# Tuning a minibinder against octaprenyl diphosphate synthase

The surface covered here is a largely helical, hydrophobic stretch of bacterial octaprenyl diphosphate synthase, with lysines and arginines along its edges. The binder is a helical protein of 92 residues. All structures were predicted, and every verdict on binding was computed from them rather than measured.

Target sequence: MNEALNAYLAEKKEWFDDQLPKLFDHASITPKLKNSMLYSIKAGGKRIRPILLFATLHSFGRDEKLGLKTALGLEMIHTYSLIHDDLPAMDNDTLRRGQPTNHVVYGDGTAVLAGDGLLTAAFQMVADDQRLDAAVRVALIGMLAKQQVRRVW

Starting binder: MTLEELRKKKKEAIRKLVESWKPVLKESEINPKDDNSFDVYDVVDALMDDDEDVTDPDDLYDLFDEILLALGMGAVIFGLSPVEEIEEIEKQ

Each candidate was made from the best design so far, called the reference. Changes always name binder residues.

## 1. A46N/I67V/E90D

Binder A46 grazed target L5, I67 packed against target L52, and E90 formed a salt bridge with target R150. Built from the starting design, this candidate was predicted to be neither stronger nor weaker.

N46 rested against target L5, while V67 and D90 kept their predecessors' partners. Both shortened side chains preserved their chemistry, which probably explains the tie.

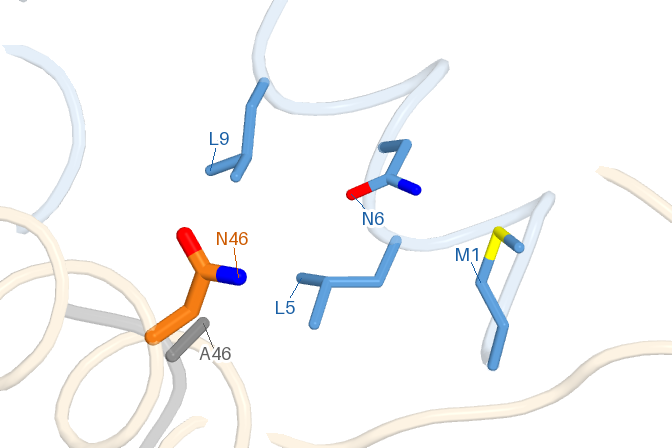
A46N near target M1, L5, N6 and L9, with the old side chain gray, the new one orange and target residues blue. Here and below, any dashes link polar atoms that lie close in one sampled model; only those that persist from model to model count as bonds in the text.

## 2. L25S/F78W

Binder L25 and F78 both leaned on target F60, and F78 also met target R62. Against the reference, the candidate lost on predicted affinity.

W78 kept both partners, but S25 made no lasting contact. A small polar serine is a poor substitute for leucine beside an aromatic ring, although the bulky tryptophan may share the blame.

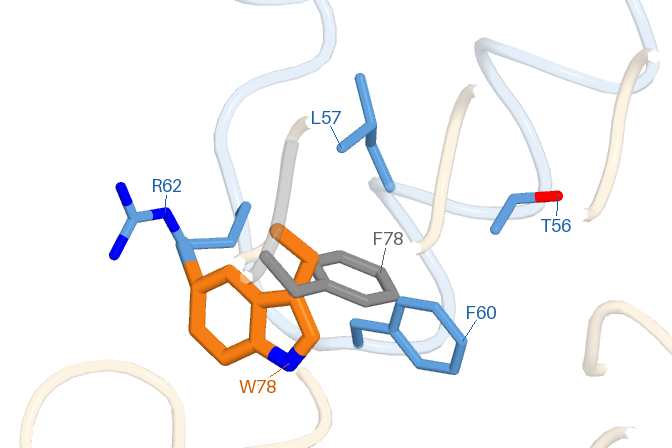
F78W beside target T56, L57, F60 and R62.

## 3. D65E/I77V/F78W

Binder D65 brushed target Q147, I77 packed against target L57, L132 and L140, and F78 against target F60 and R62. In the modelled complex, the candidate bound less favorably than the reference.

E65 remained peripheral, V77 traded target L132 for L66, and W78 added target L57. Tryptophan had now featured in two setbacks, hinting at crowding, but it was never tested alone.

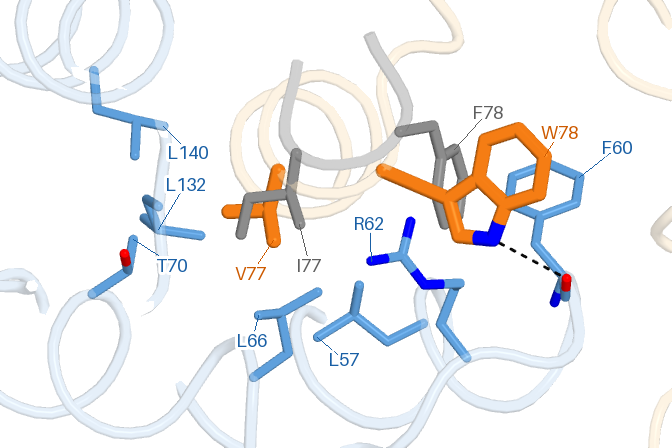
I77V and F78W among target L57, F60, R62, L66, L132 and L140.

## 4. V83F/E87A

Binder V83 touched target M143, and E87 formed a salt bridge with target K146. The resulting candidate was predicted to bind about as strongly as the reference.

F83 stayed on target M143, while A87 lost contact. Either that salt bridge was worth little, as is common for exposed ones, or the larger ring compensated.

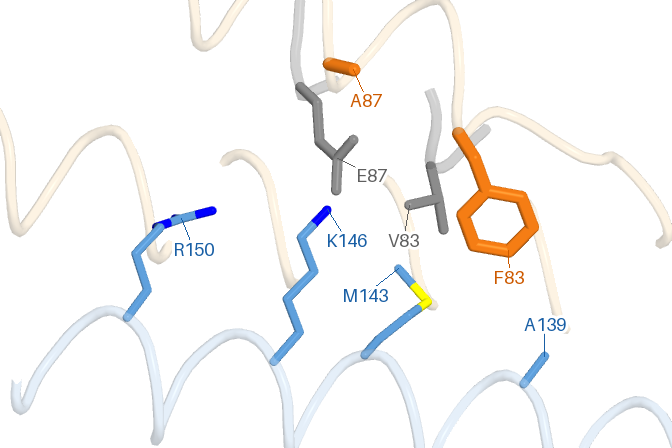
V83F and E87A near target A139, M143, K146 and R150.

## 5. L71I/I77A/E87R

Binder L71 lay on target T56, I77 on target L57, L132 and L140, and E87 paired with target K146. On predicted affinity, the reference won.

I71 and A77 only skimmed the surface, and R87 brought a positive charge close to target K146. Thinner packing and charge repulsion were both plausible costs.

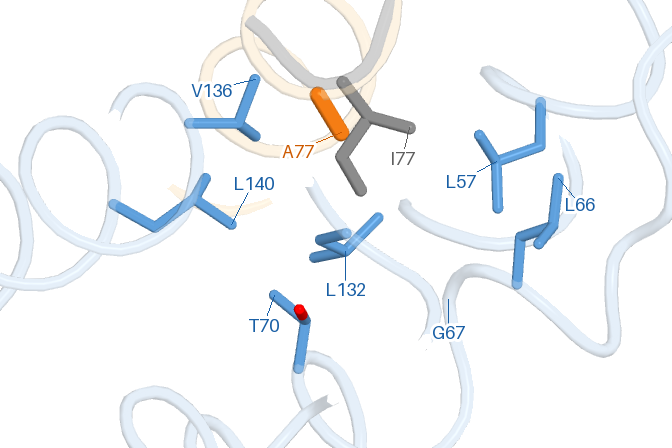
I77A facing target L57, L132, V136 and L140.

## 6. I77A/E87K

Binder I77 again gave way to alanine at its site among target L57, L132 and L140, while E87, the partner of target K146, became lysine. The model had this candidate binding as favorably as the reference.

A77 made only glancing contact and K87 nothing steady. Elsewhere, binder W21 and K26 picked up contacts around target T56, S59 and F60, perhaps compensating. The tie suggested that I77A alone did not explain candidate 5.

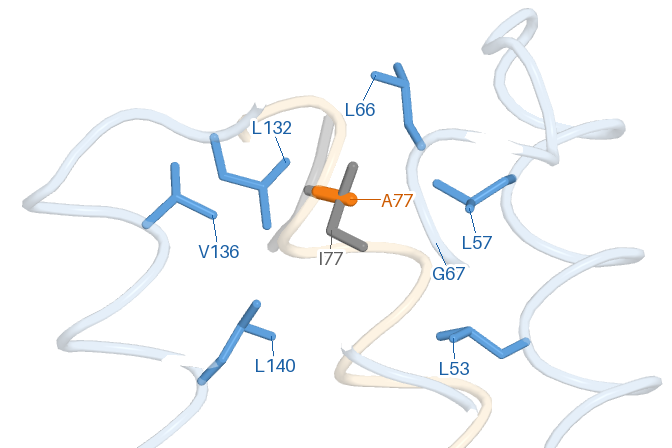
I77A with target L57, L66, L132, V136 and L140.

## 7. S37T/F78Y/V83D

Binder S37 had a backbone hydrogen bond with target N2, F78 packed on target F60 and R62, and V83 on target M143. Predicted binding came out neither stronger nor weaker.

T37 lost the hydrogen bond and D83 lost contact, while Y78 kept the old ring's partners. Positions 37 and 83 seemed forgiving, and tyrosine appeared to fit at 78.

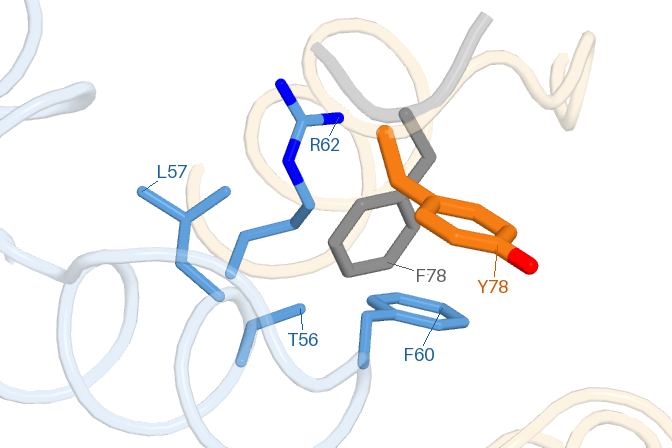
F78Y beside target T56, L57, F60 and R62.

## 8. N31S/K33E/S37D

In this binder loop, N31 grazed target F60 and G61, K33 had no steady partner, and S37 hydrogen-bonded to target N2. Against the reference, the candidate tied on computed affinity.

S31 and E33 stayed clear of the target, and D37 settled against target A4. These positions probably buried too little surface to matter much.

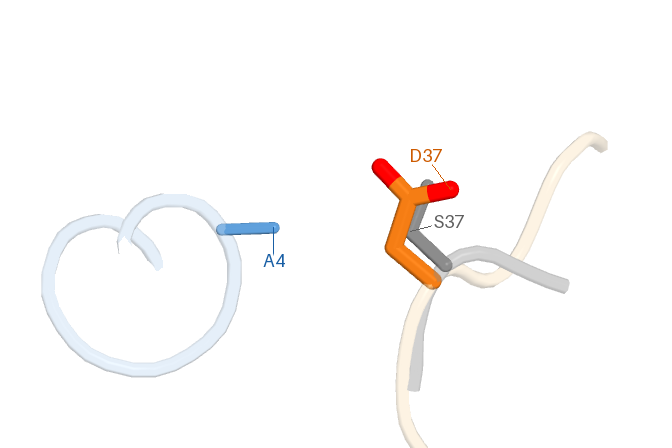
S37D next to target A4.

## 9. V43I/D62N

Binder V43 packed against target A55, while D62 had no regular contact. In the predicted complex, the candidate bound about as favorably as the reference.

I43 reached target L5, Y8, L9 and L52, and N62 remained unengaged. The wider hydrophobic reach brought no clear gain, and the contacts did not reveal why.

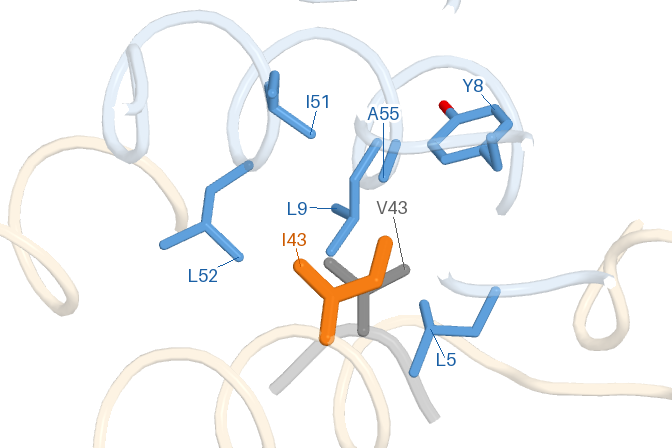
V43I among target L5, Y8, L9, L52 and A55.

## 10. F38L/D65F

Binder F38 covered target A4, L5, Y8 and H58, and D65 brushed target Q147. With both replaced, predicted strength was essentially unchanged.

L38 held on to target L5 and Y8, and F65 found little to pack against. A smaller hydrophobic residue apparently sufficed at 38.

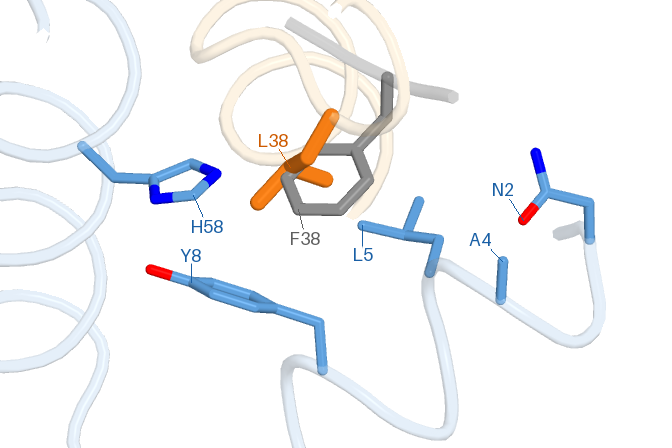
F38L near target A4, L5, Y8 and H58.

## 11. E66D/G74A

In the binder's third helix, E66 formed a salt bridge with target R49, and G74 lay in light contact with target L53, T56 and L57. The candidate won on predicted affinity and became the reference.

D66 bridged both R49 and R151 of the target, while A74 packed against target T56. The shorter acid may have sat better between the arginines, and alanine both fills space and favors a helix more than glycine does. Their separate contributions were not tested.

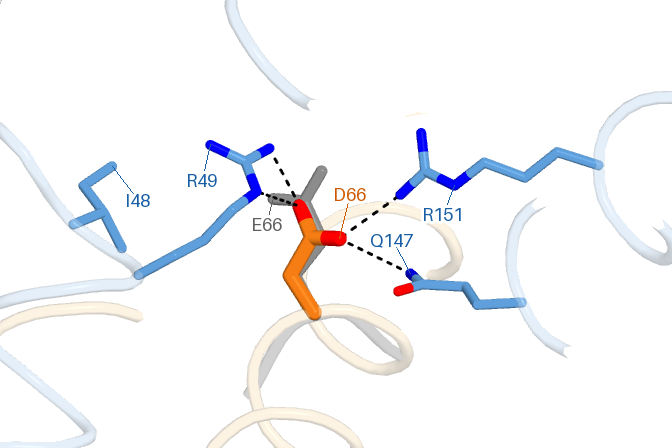
E66D with target I48, R49, Q147 and R151.

## 12. L69Y/F78M/E90L

Binder L69 packed on target L74 and Q147, F78 on target T56, L57, F60 and R62, and E90 paired with target R150. In the model, this candidate bound more favorably and took over as reference, carrying E66D/G74A with it.

Y69 lay against target M143 and Q147, and M78 against target L57, F60 and R62. L90 gave up the salt bridge, and binder W21 gained contact with target F60. A broad ring at 69 and a flexible chain at 78 may have improved the fit, but no change could be credited individually.

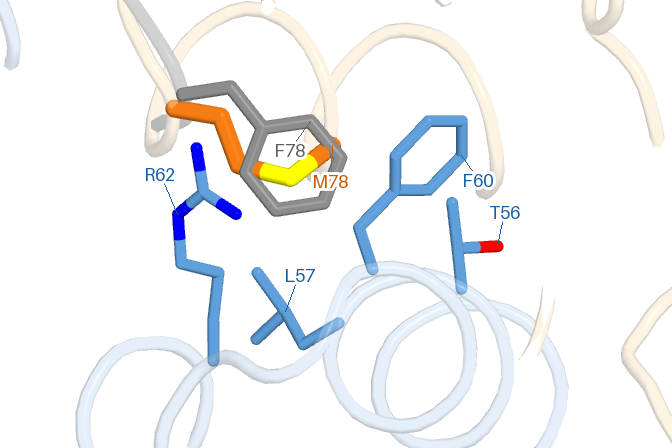
F78M beside target T56, L57, F60 and R62.

## 13. I77T/I86T/L90R

Binder I77 now nestled among target L57, L66, L132 and L140, while I86 grazed target M143 and L90 grazed target R150. Made from the new reference, this candidate was predicted to be a far weaker binder.

T77 retained only target L57 and L66, T86 lost contact, and R90 pressed against target R150. Binder D50 and D53 also lost their salt bridges to target K46. Since alanine had been tolerated at 77 in candidate 6, size alone seemed an unlikely cause. A hydroxyl among leucines and repulsion between arginines were likelier suspects.

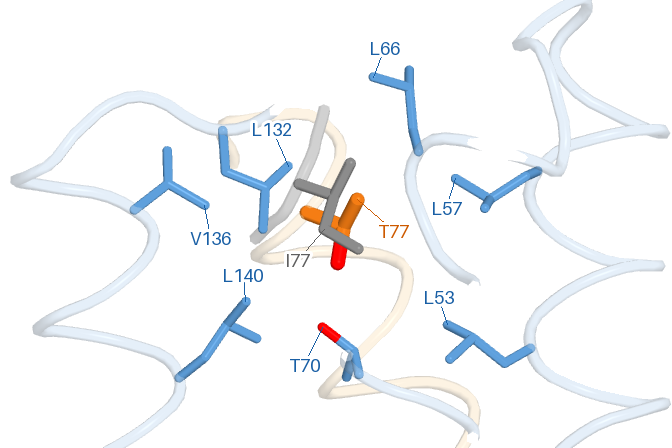
I77T among target L57, L66, L132 and L140.

## 14. N31Q/D65E/M73L

In the reference, binder N31 shared a backbone hydrogen bond with target S59, and D65 engaged target Q147, R150 and R151. Binder M73 sat among target T70, L74, L140, M143 and L144. Predicted affinity was a tie.

Q31 lost its hydrogen bond, E65 kept the arginine salt bridges, and L73 added target L53 to the existing partners. Preserving charge at 65 and hydrophobicity at 73 seemed to be enough.

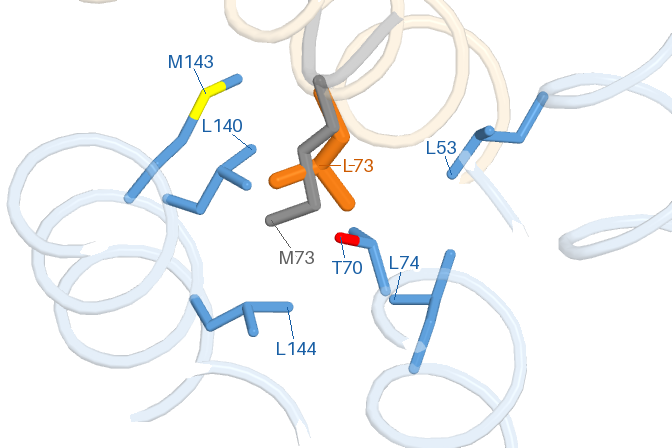
M73L surrounded by target L53, T70, L74, L140, M143 and L144.

## 15. D65I/Y69G/A74Y

Binder D65 bonded to target Q147, R150 and R151, Y69 packed on target M143 and Q147, and A74 on target T56 and L57. The modelled complex was less favorable than that of the reference.

I65 lost its partners and G69 hardly reached the target. Y74 extended to target F60, while binder W21 lost its contact there. Missing salt bridges, glycine within a helix and bulk at a snug position could each have hurt.

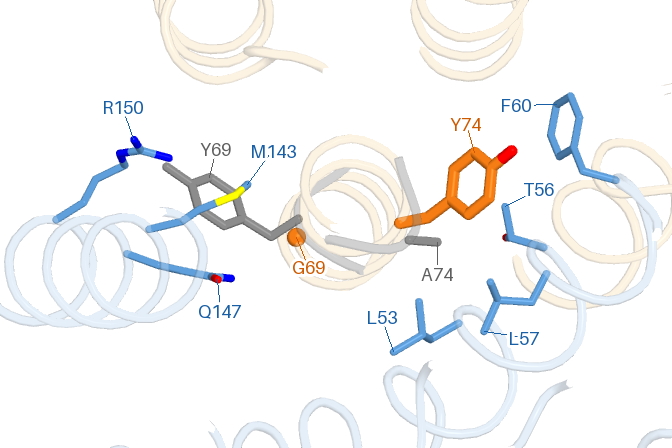
A74Y and Y69G with target T56, L57, F60, M143 and Q147.

## 16. W21F/N36G/V83E

Binder W21 touched target F60, N36 had no stable partner, and V83 packed on target M143 and K146. This candidate was expected to bind neither more strongly nor more weakly.

F21 and G36 made no steady contact, and E83 kept target M143. Binder K33 gained a backbone hydrogen bond with target S59, possibly offsetting the lost packing.

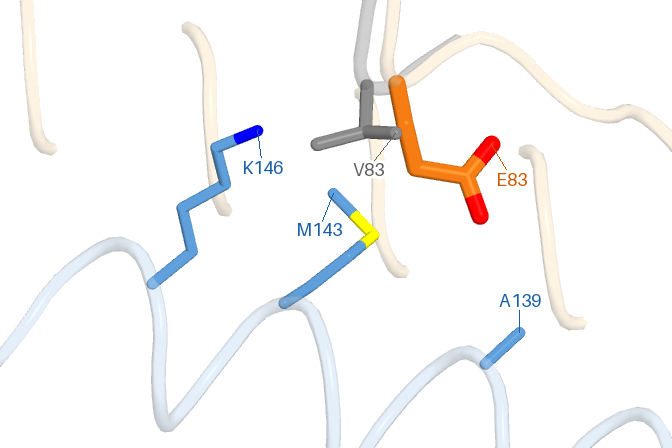
V83E near target A139, M143 and K146.

## 17. F38V/M73I

Binder F38 covered target A4, L5, Y8 and H58, and M73 occupied the site lined by target T70, L74, L140, M143 and L144. The candidate matched the reference on computed affinity.

V38 lost only target H58, and I73 kept every partner while adding target L53. As with the earlier leucines, both positions appeared to accept different hydrophobic shapes.

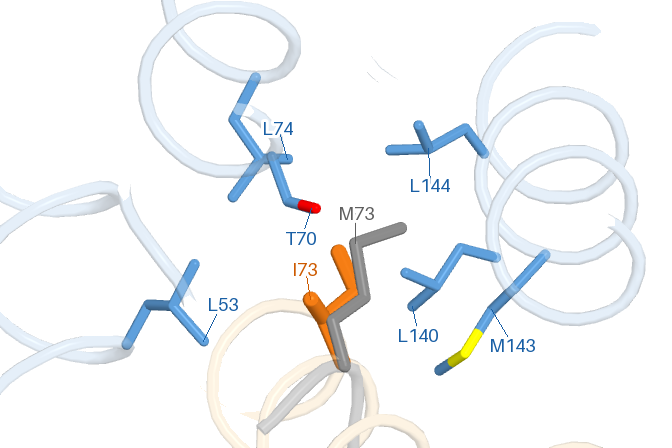
M73I surrounded by target L53, T70, L74, L140, M143 and L144.

## 18. S20L/V43I

Binder S20 had no lasting target contact, and V43 packed on target L9, L52 and A55. In the prediction, the candidate bound less favorably than the reference.

L20 stayed off the target, and I43 exchanged target L9 for L5. Binder W21 and V40 lost packing nearby, but similar losses accompanied the tie in candidate 16. V43I had also featured in a tie on the starting design, so the cause remained unclear.

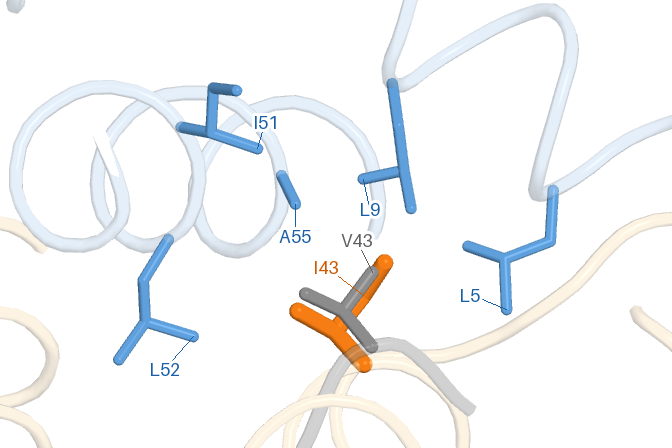
V43I among target L5, L9, L52 and A55.

## What the target wants

The best design was candidate 12, carrying E66D/L69Y/G74A/F78M/E90L. It was predicted to bind far better than the start, with a confidently modelled interface.

Final binder: MTLEELRKKKKEAIRKLVESWKPVLKESEINPKDDNSFDVYDVVDALMDDDEDVTDPDDLYDLFDDILYALGMAAVIMGLSPVEEIEEILKQ

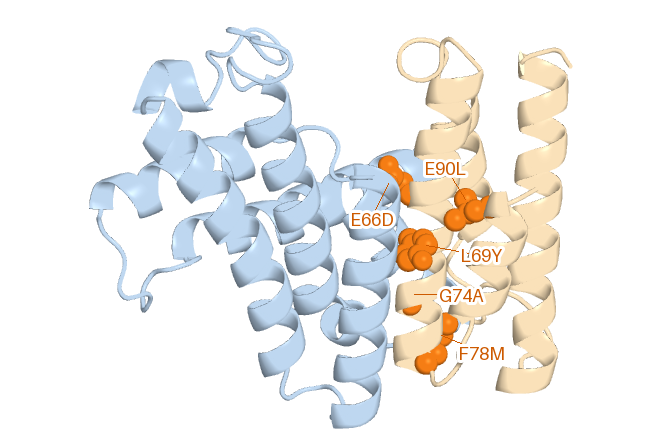
The final complex, with the target pale blue, the binder pale orange and side chains that differ from the start as orange spheres.

The predictions favored a hydrophobic core built on the binder's third helix. Position 73 took methionine, leucine or isoleucine against target L74, L140, M143 and L144. The best design kept isoleucine at 77 among the target's leucines, with tyrosine at 69, a small alanine at 74 and a flexible methionine at 78. Binder V18, W21, L25 and I30 covered target F60, while F38, V43 and L47 covered the patch around target L5, Y8 and L52.

At the charged edge, the favored arrangement put acids at binder 65 and 66, facing target R49, R150 and R151, and at 50 and 53, facing target K46. Binder positions 31, 33, 37 and 83 appeared forgiving.

The choices to avoid are less certain, because each came with other changes. Designs with weaker predicted binding contained polar residues at hydrophobic positions 25 or 77, large rings such as Y74 or W78, glycine at 69, or arginine at 87 or 90 beside the target's own positive charges.